# Mutating a nanobody against a GNAT family acetyltransferase

The target was a GNAT family acetyltransferase from Spirochaetia, possibly one domain of the full protein. The binder was a nanobody (VHH).

Target sequence: MDNFNPEPLSIRPFRPEDRNDVRALWKSAGLVRPWNNPDADINRKLRVDPELFLVAVWKEDLVGTVMGGYDGHRGWVNYLATDPEYRNRGIARKLVQHLETELLKRGCPKINLQIREENQEVRAFYEKLGYSVDAAISMGKRMIEDSLSQDIEPKS

Starting nanobody: QVQLQESGGGLVQAGGSLRLSCAASGRTLNIYFMAWFRQTPGKEREFVAAIYFDDDLPLYADSVKGRLTISRGNAKNTVSLQMNVLKPDDTAVYYCAAFVIRRGGSAFYWGQGTQVTVSS

Co-folded model of the target and the binder:
Amino acid sequence: MDNFNPEPLSIRPFRPEDRNDVRALWKSAGLVRPWNNPDADINRKLRVDPELFLVAVWKEDLVGTVMGGYDGHRGWVNYLATDPEYRNRGIARKLVQHLETELLKRGCPKINLQIREENQEVRAFYEKLGYSVDAAISMGKRMIEDSLSQDIEPKS
Amino acid sequence: QVQLQESGGGLVQAGGSLRLSCAASGRTLNIYFMAWFRQTPGKEREFVAAIYFDDDLPLYADSVKGRLTISRGNAKNTVSLQMNVLKPDDTAVYYCAAFVIRRGGSAFYWGQGTQVTVSS
């Protein structure tokens, strides 16, 4: 009945030793796709406001992530993930709340995120936290190929 | 409408203490968090502390951690900011803020501010 113990939950910035656990978590959460490279995403994030890359740790187990961003105009929520065995324990909510505070510290006036159109469960989660759908179309353009089938160095 | 009223500001000597309060009023308030910001002349408003209402989680700016404490007040929809070991650098107008979740649109609301002056 009461499996959650908030004292062992810690939310802190990502550290290099977390890399393997973060990749495993993202894979188990279905966030690793053929067109992205999680190591490249981590490497790029470590060069840009790495304090906004947060992990949740429960009794030394990495159980959640959120990759936040601030571009001087908007905050961003990316890579929000929780360990499926730790679902429904408020971990995602606490990750978002900690990120919101980090963004408030930076004077961020508004936080954006993207949700797949069909994912009503994720939409409902954010709506409970005060997020709402913007009347806007999201557009994207792929600039750099990030396929997992490509090595960092080409074979000779 | 949501209105926020700060109180408790004033003049205090360095090393002293003050307690600020803020009360939110309005119809059907579903407060997500309440927060304190501060502003000195010529600078942008800066975050000080927030408390999330669902589990009373307090979060702080690094510059004030350990000296300032945000908590829920005794009255409904009230928060307080206990300010200890005050420094001249803490001199500012302190603004209460609330993020309120409403049907048809959530919004951020500001109080009018209360002056805190810390003399050396």
């Amino acid at each position: 009945m009461d499996n959650f113990n908030p004292e062992p939950l810690s939310i802190r910035p990502f550290r290099p030793e977390d890399r393997n656990d973060v990749r495993a978590l993202w894979k188990s959460a279905g966030l690793v796709r053929p067109w992205n490279n999680p190591d490249a995403d981590i490497n790029r994030k470590l060069r840009v406001d790495p304090e906004l890359f947060l992990v949740a740790v429960w009794k030394e187990d990495l159980v959640g992530t959120v990759m936040g961003g601030y571009d001087g105009h908007r905050g961003w929520v990316n890579y929000l993930a929780t360990d499926p065995e730790y679902r429904n324990r408020g971990i995602a909510r606490k990750l978002v709340q900690h990120l919101e505070t980090e963004l408030l510290k930076r004077g961020c006036p508004k936080i954006n995120l993207q949700i797949r159109e069909e994912n009503q469960e994720v939409r409902a989660f954010y709506e409970k936290l005060g997020y709402s759908v913007d009347a806007a179309i999201s557009m994207g353009k792929r600039m750099i190929e990030d396929s997992l089938s490509q090595d960092i160095e080409p074979k000779s | 409408q949501v209105q926020l009223q700060e109180s408790g500001g004033g003049l205090v000597q360095a090393g002293g203490s003050l307690r600020l309060s803020c009360a939110a009023s309005g119809r059907t308030l579903n407060i997500y968090f309440m927060a304190w910001f501060r502003q000195t002349p010529g600078k942008e408003r800066e975050f000080v502390a927030a408390i999330y209402f669902d589990d009373d989680l307090p979060l702080y700016a690094d510059s004030v951690k350990g000296r300032l404490t945000i908590s829920r007040g005794n009255a409904k929809n009230t928060v307080s900011l206990q300010m200890n070991v005050l420094k001249p650098d803490d001199t500012a107008v302190y603004y209460c803020a609330a993020f309120v979740i409403r049907r048809g649109g959530s919004a951020f609301y500001w109080g009018q501010g209360t002056q805190v002056t810390v003399s050396s």

The site lay on two helical stretches of the target, R93 to K105 and E127 to L129, and on the loop carrying G130 and S132. Numbering is sequential along each chain, not an antibody scheme, and residues belong to the nanobody unless identified as the target's.

All structures and all effects of mutations were computer predictions, not measurements. Each design was made from, and compared with, the best sequence so far, called the template.

## 1. D54→S

D54, in CDR2, lay against target R93 and formed a salt bridge with it. With serine there, predicted affinity was lower. S54 still hydrogen-bonded to the arginine, but a neutral hydroxyl probably could not replace the charge pairing in this setting.

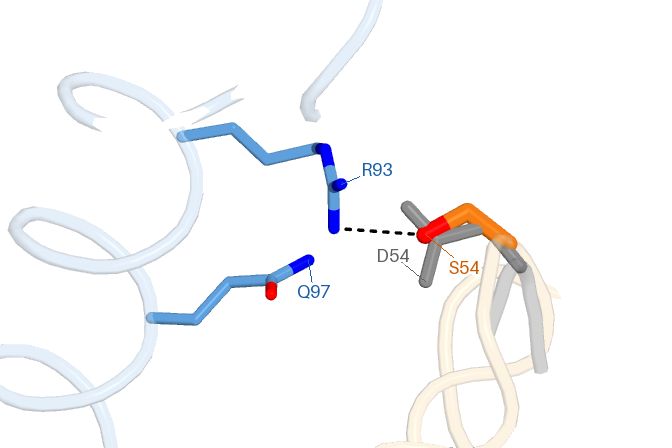
D54→S beside target R93 and Q97, with the old side chain gray, the new one orange and target residues blue. Each close-up shows one of several predicted models, with close polar atoms joined by dashes; only those that persist from model to model count as bonds in the text.

## 2. Y52→E, D55→E and F99→V

In CDR2, Y52 rested on target Q97 and hydrogen-bonded to its backbone and to target E100, while D55 formed salt bridges with target R93 and K94. F99, in CDR3, lay against target G130.

Predicted affinity was much lower, and the model found no reliable binding position. A glutamate at 52 might repel target E100, but the three effects could not be separated.

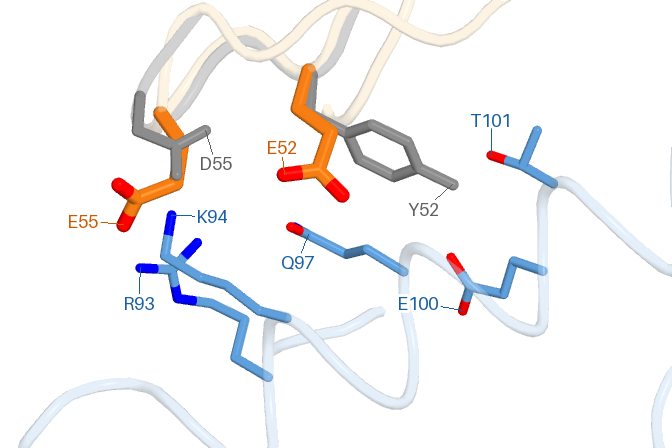
Y52→E and D55→E, laid onto the template's pose, near target R93, K94, Q97, E100 and T101.

## 3. Y32→L

Y32, in CDR1, hydrogen-bonded to target E100 and packed against both it and target L129. Leucine gave a far lower predicted affinity and no dependable complex. It offered neither a ring nor a hydrogen-bond donor in its side chain, and either loss could have mattered.

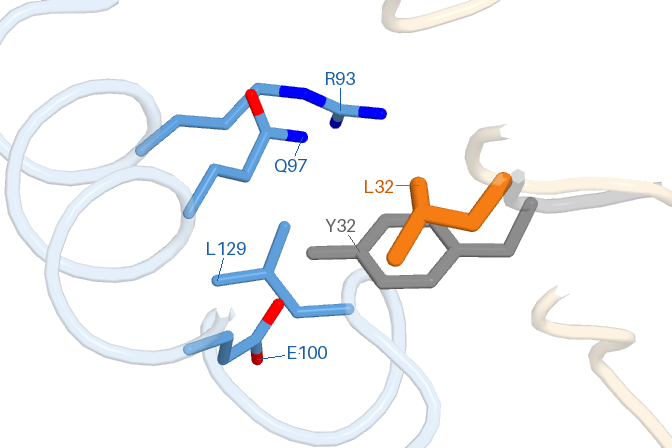
Y32→L with target R93, Q97, E100 and L129.

## 4. F99→W

This mutation enlarged the CDR3 ring that lay on target G130. Predicted affinity fell sharply, and the nanobody's placement became uncertain. The bulkier indole may have lacked room beside the target's loop.

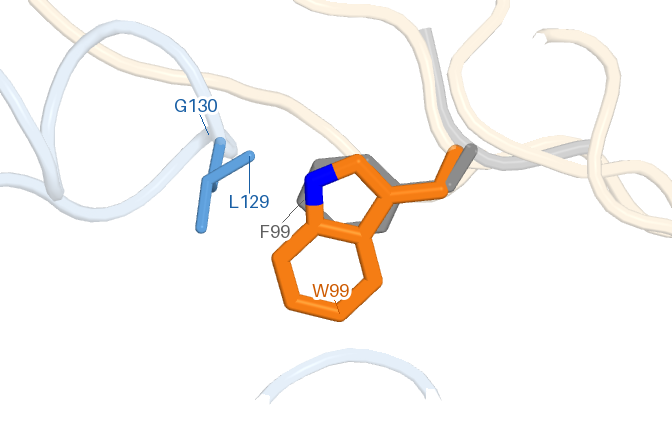
F99→W beside target L129 and G130.

## 5. Y32→F

Phenylalanine kept the ring with which Y32 covered target E100 and L129, removing only the hydroxyl. The result was a much lower predicted affinity, without a trustworthy pose. Since leucine had fared similarly, the hydroxyl's bond to the target's carboxylate seemed to be the crucial feature.

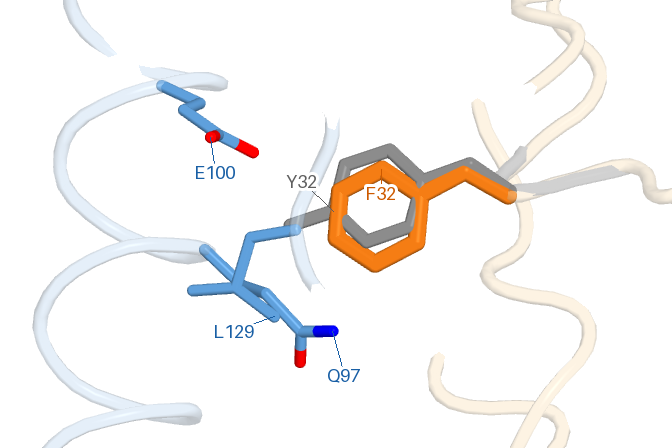
Y32→F, laid onto the template's pose, with target Q97, E100 and L129.

## 6. D55→N

D55 paired with the positive charges of target R93 and K94, and asparagine offered a similar shape without charge. Predicted affinity was higher, and this design became the template.

Both salt bridges gave way to a hydrogen bond with target Q97. An amide can donate as well as accept hydrogen bonds, which may have suited the glutamine. Removing the middle charge from D54, D55 and D56 may also have eased repulsion within CDR2.

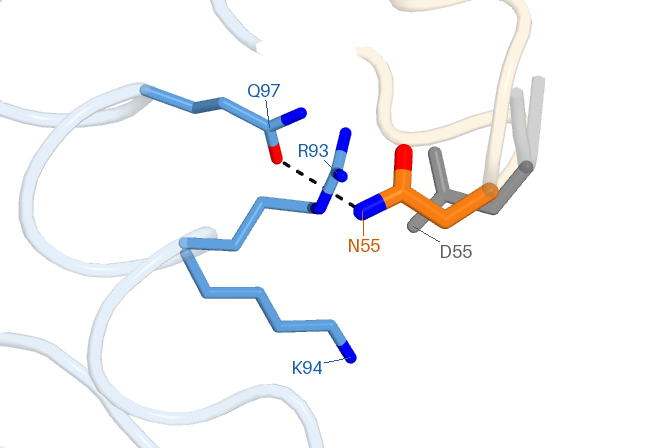
D55→N among target R93, K94 and Q97.

## 7. D54→W, L57→Q and I101→N

In CDR2, D54 now bonded to target Q97 as well as R93, and L57 leaned on target Q97 and H98. I101, in CDR3, covered target L129 and G130.

The combination left predicted affinity far lower and the binding position unresolved. It removed a charge and made two hydrophobic side chains polar, so several explanations were plausible.

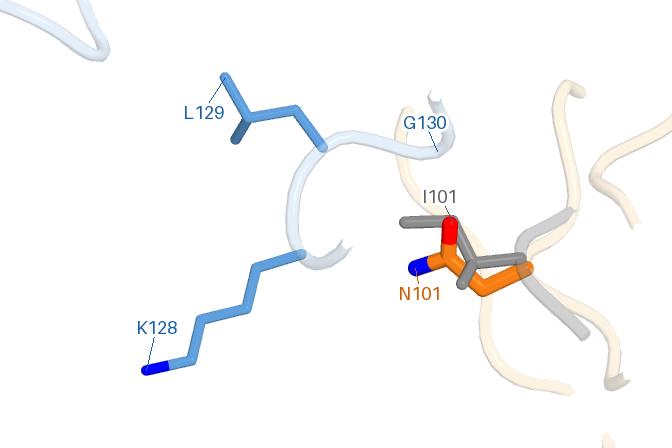
I101→N, laid onto the template's pose, near target K128, L129 and G130.

## 8. Y32→T, N55→I and L59→F

Y32 and N55 supplied hydrogen bonds to target E100 and Q97, respectively, and L59, in CDR2, sat on target H98 and T101. Predicted affinity dropped steeply, with no credible pose. Losing Y32 could have been enough, given the earlier single mutations, so little was learned about the other two positions.

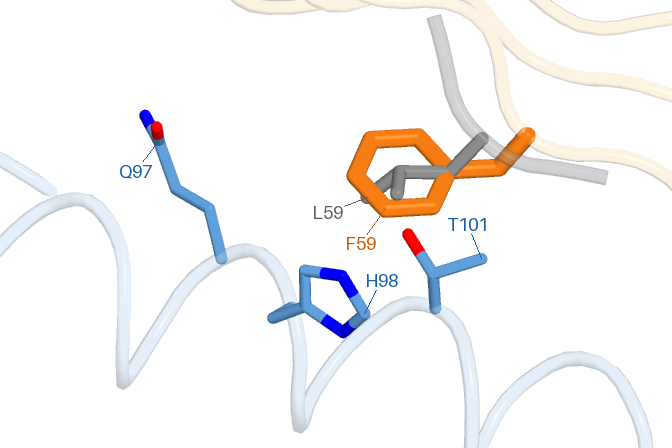
L59→F beside target Q97, H98 and T101.

## 9. R103→K

R103, in CDR3, had no persistent contact with the target. Predicted affinity was about the same with lysine, and the template stayed. K103 made no lasting contact either, as might be expected of a like-for-like swap away from the surface. L57 lost its contact with target H98 at no evident cost.

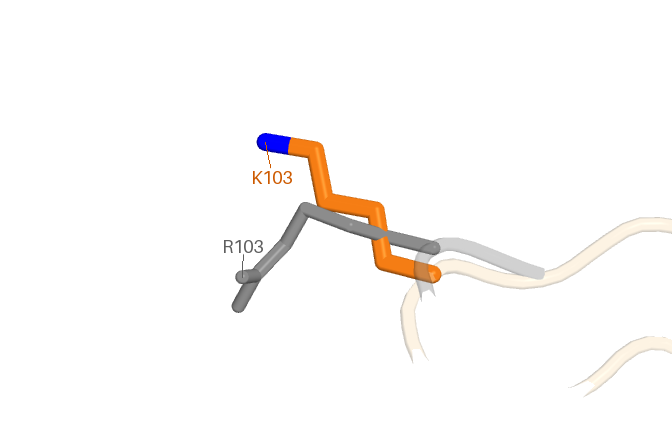
R103→K, with no target residue close enough to be drawn.

## 10. L59→P, F99→Y and F108→I

L59 packed against target H98 and T101. In CDR3, F99 by now only grazed target G130, and F108 had no regular contact. Together the mutations gave a much lower predicted affinity.

P59 kept only target T101, L57 left target H98, and Y52 lost its bond to the backbone of target Q97. D56 also approached the like-charged target E7. New hydrogen bonds, from Y99 to the backbone of target G130 and from D54's backbone to target R93, evidently did not compensate. Proline may have distorted CDR2, though it was not tested alone.

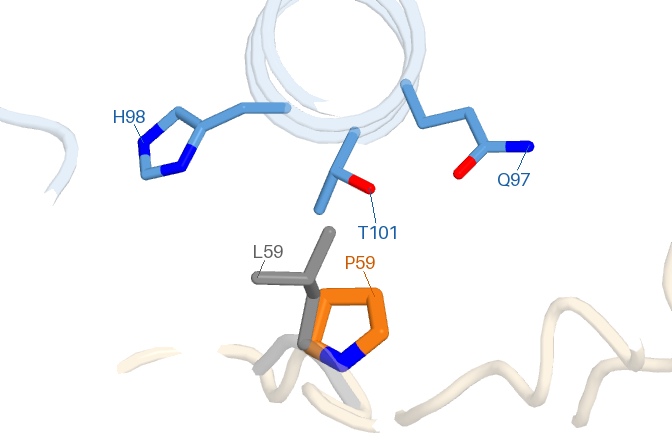
L59→P with target Q97, H98 and T101.

## 11. F33→A

F33, in CDR1, lay against target L104. Trimming it to alanine left predicted affinity essentially unchanged, and the mutation was not kept.

The contact vanished, but G104 and S106 in CDR3 gained hydrogen bonds to target S132 and the backbone of target G130, respectively. Y52 switched its bond from target E100 to T101. These adjustments may have offset the lost packing.

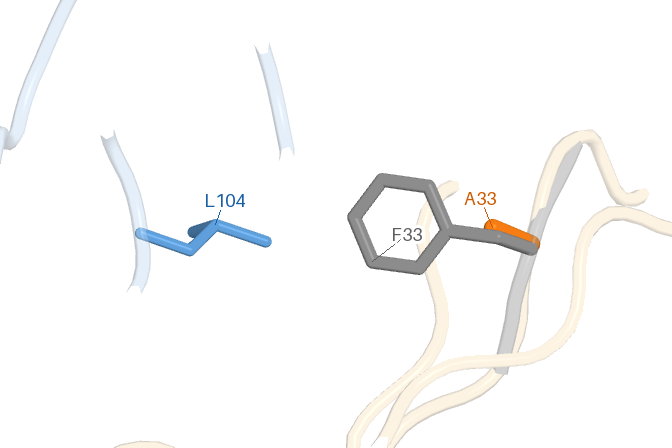
F33→A beside target L104.

## 12. Y32→L, F33→V and N55→A

Y32 contacted target E100 and L129, F33 touched target L104, and N55 bonded to target Q97. With all three shortened, predicted affinity was far lower and no convincing complex emerged. Y32→L had done this alone, making it the simplest explanation.

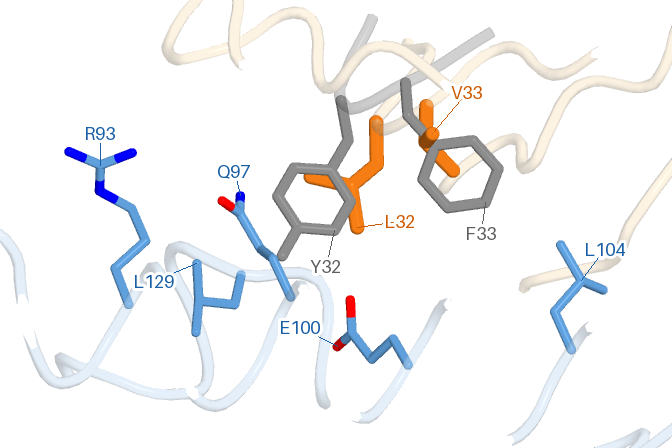
Y32→L and F33→V with target R93, Q97, E100, L104 and L129.

## 13. F33→Y, Y52→H and S106→T

F33 rested on target L104, Y52 linked target Q97 and E100, and S106 brushed target G130. A large fall in predicted affinity followed, and the pose was unreliable. Histidine may have been too short to stand in for Y52, but the other mutations could also have contributed.

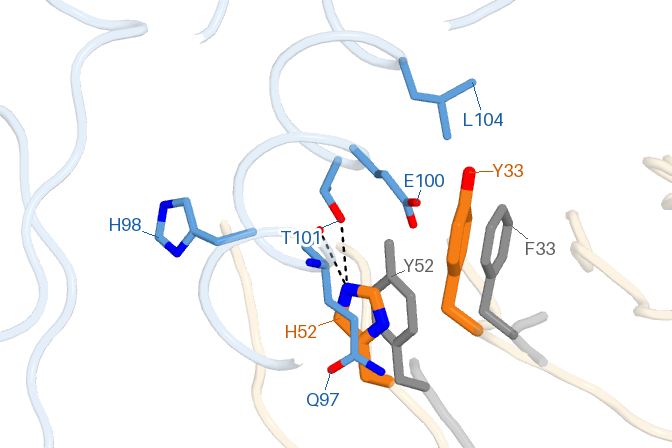
Y52→H and F33→Y with target Q97, H98, E100, T101 and L104.

## 14. F99→N

F99 made only a glancing contact with target G130. Asparagine gave a higher predicted affinity, and the template now carried D55→N and F99→N.

N99 itself had no stable contact. Instead, S106 settled against target G130 and formed two hydrogen bonds with its backbone, one from its own backbone. Removing the ring probably let CDR3 lie closer, consistent with the loss seen for the larger tryptophan.

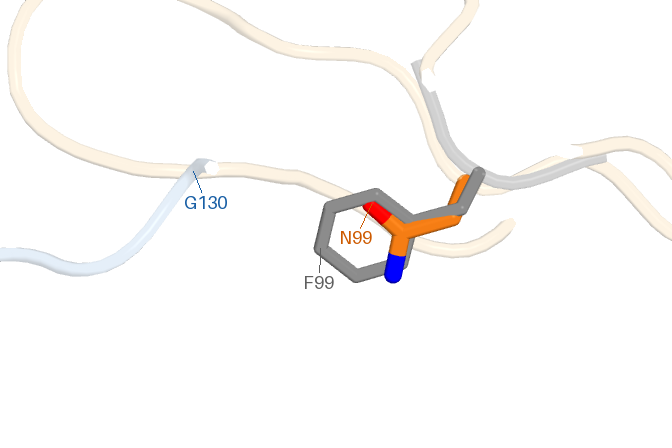
F99→N near target G130.

## 15. Y52→H, I101→L and S106→T

Y52 bonded to target E100 and the backbone of target Q97, I101 covered target L129 and G130, and S106 bonded to target G130. Predicted affinity was much lower.

H52 still lay on target Q97 but bonded only to target T101. L101 merely skimmed target K128, L129 and G130, and T106 kept its packing without the hydrogen bonds. In the framework, F37 gained contact with target L104, while Y60 lost its backbone bond to target K105. Modest substitutions seemed to have loosened several parts of the interface at once.

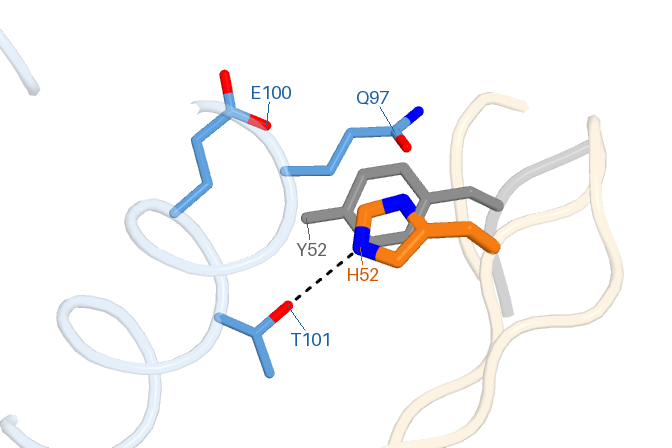
Y52→H with target Q97, E100 and T101.

## 16. D54→S, P58→A and S106→G

D54 held a salt bridge to target R93 and a hydrogen bond to target Q97. P58, in CDR2, had no consistent contact, and S106 lay bonded to target G130. Predicted affinity was higher, and all three mutations entered the template.

S54 hydrogen-bonded to both target R93 and Q97, G106 retained the backbone-to-backbone bond with target G130, and Y52 exchanged target E100 for T101. Alanine and glycine may have given the loops freedom to settle. D54→S alone had lowered predicted affinity in the starting sequence, so either its context mattered or its companions outweighed it.

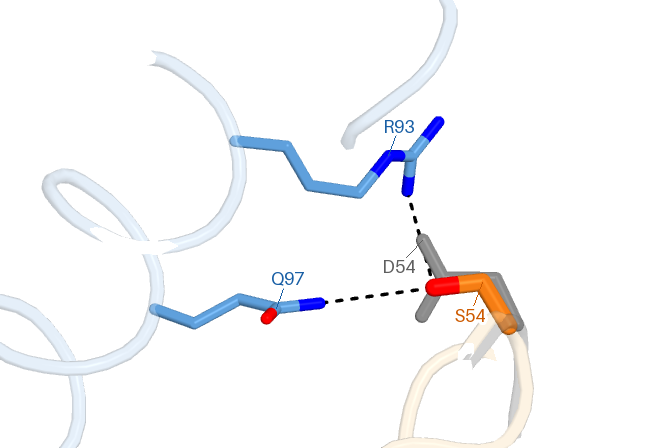
D54→S beside target R93 and Q97.

## 17. L59→H

L59 provided a hydrophobic contact with target H98 and T101. Histidine made predicted affinity far lower.

H59 touched the same residues, but S54 lost its bond to target R93, L57 left target Q97, and Y52 returned from target T101 to E100. The flat, polar ring probably fitted less well and displaced its CDR2 neighbors.

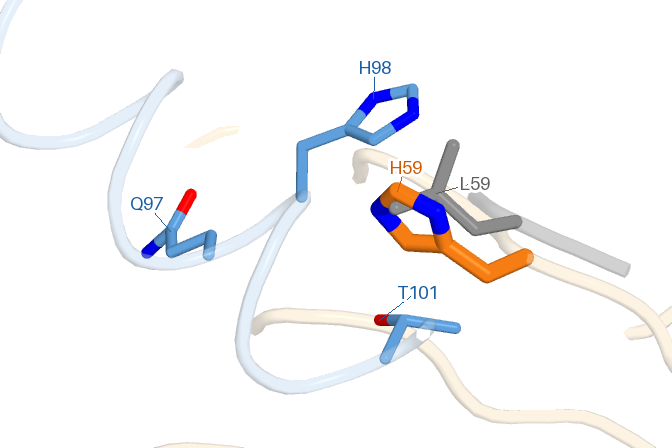
L59→H with target Q97, H98 and T101.

## 18. F33→I, N55→F and L59→I

F33 touched target L104, N55 bonded to target Q97, and L59 lay on target H98 and T101. Predicted affinity was again much lower, with no well-defined pose. Losing the amide at 55 or moving the side-chain branch point at 59 might have been responsible, but neither was isolated.

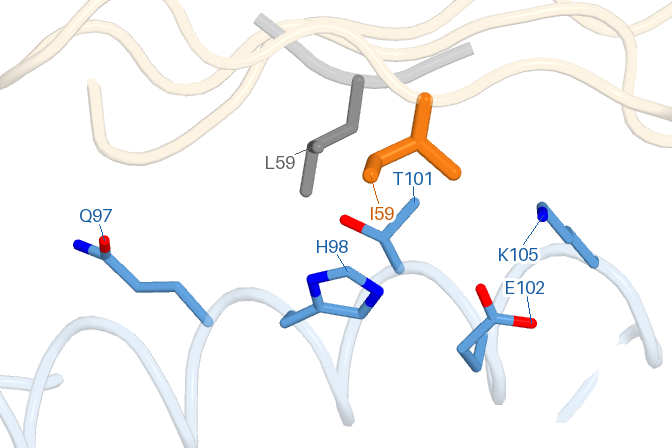
L59→I with target Q97, H98, T101, E102 and K105.

## What this target wants from a binder

Design 16 was the best overall, carrying D54→S, D55→N, P58→A, F99→N and S106→G. Its predicted affinity was much higher than the starting nanobody's, and its interface was modelled with confidence.

Final nanobody: QVQLQESGGGLVQAGGSLRLSCAASGRTLNIYFMAWFRQTPGKEREFVAAIYFSNDLALYADSVKGRLTISRGNAKNTVSLQMNVLKPDDTAVYYCAANVIRRGGGAFYWGQGTQVTVSS

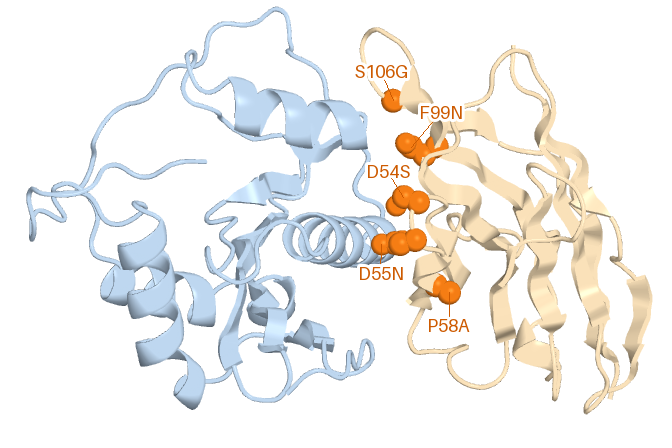
The final complex, with the target pale blue, the nanobody pale orange and side chains that differ from the start as orange spheres.

On the target's first helical stretch, the predictions favored tyrosine at 32 to bond with target E100, a neutral amide at 55 for target Q97, and leucine at 59 over target H98 and T101. Y52 linked target Q97 and T101, and serine at 54 served target R93 and Q97 in the final context. Both Y52 and I101, which covered target L129 and G130, were replaced only in combinations, all with much lower predicted affinity.

At the target's loop, the predictions favored asparagine over a bulky ring at 99, with the backbones of G104 and G106 bonding to target S132 and G130. The framework contacts were never mutated: F47 lay on target T101, L104 and K105, while Y60's backbone and D62's charge engaged target K105. Positions 33 and 103 tolerated alanine and lysine, respectively.

The predictions argued against removing the hydroxyl at 32, enlarging 99 or putting histidine at 59. Nor did they simply reward matching charges, since the best design had given up its salt bridges to target R93 and K94.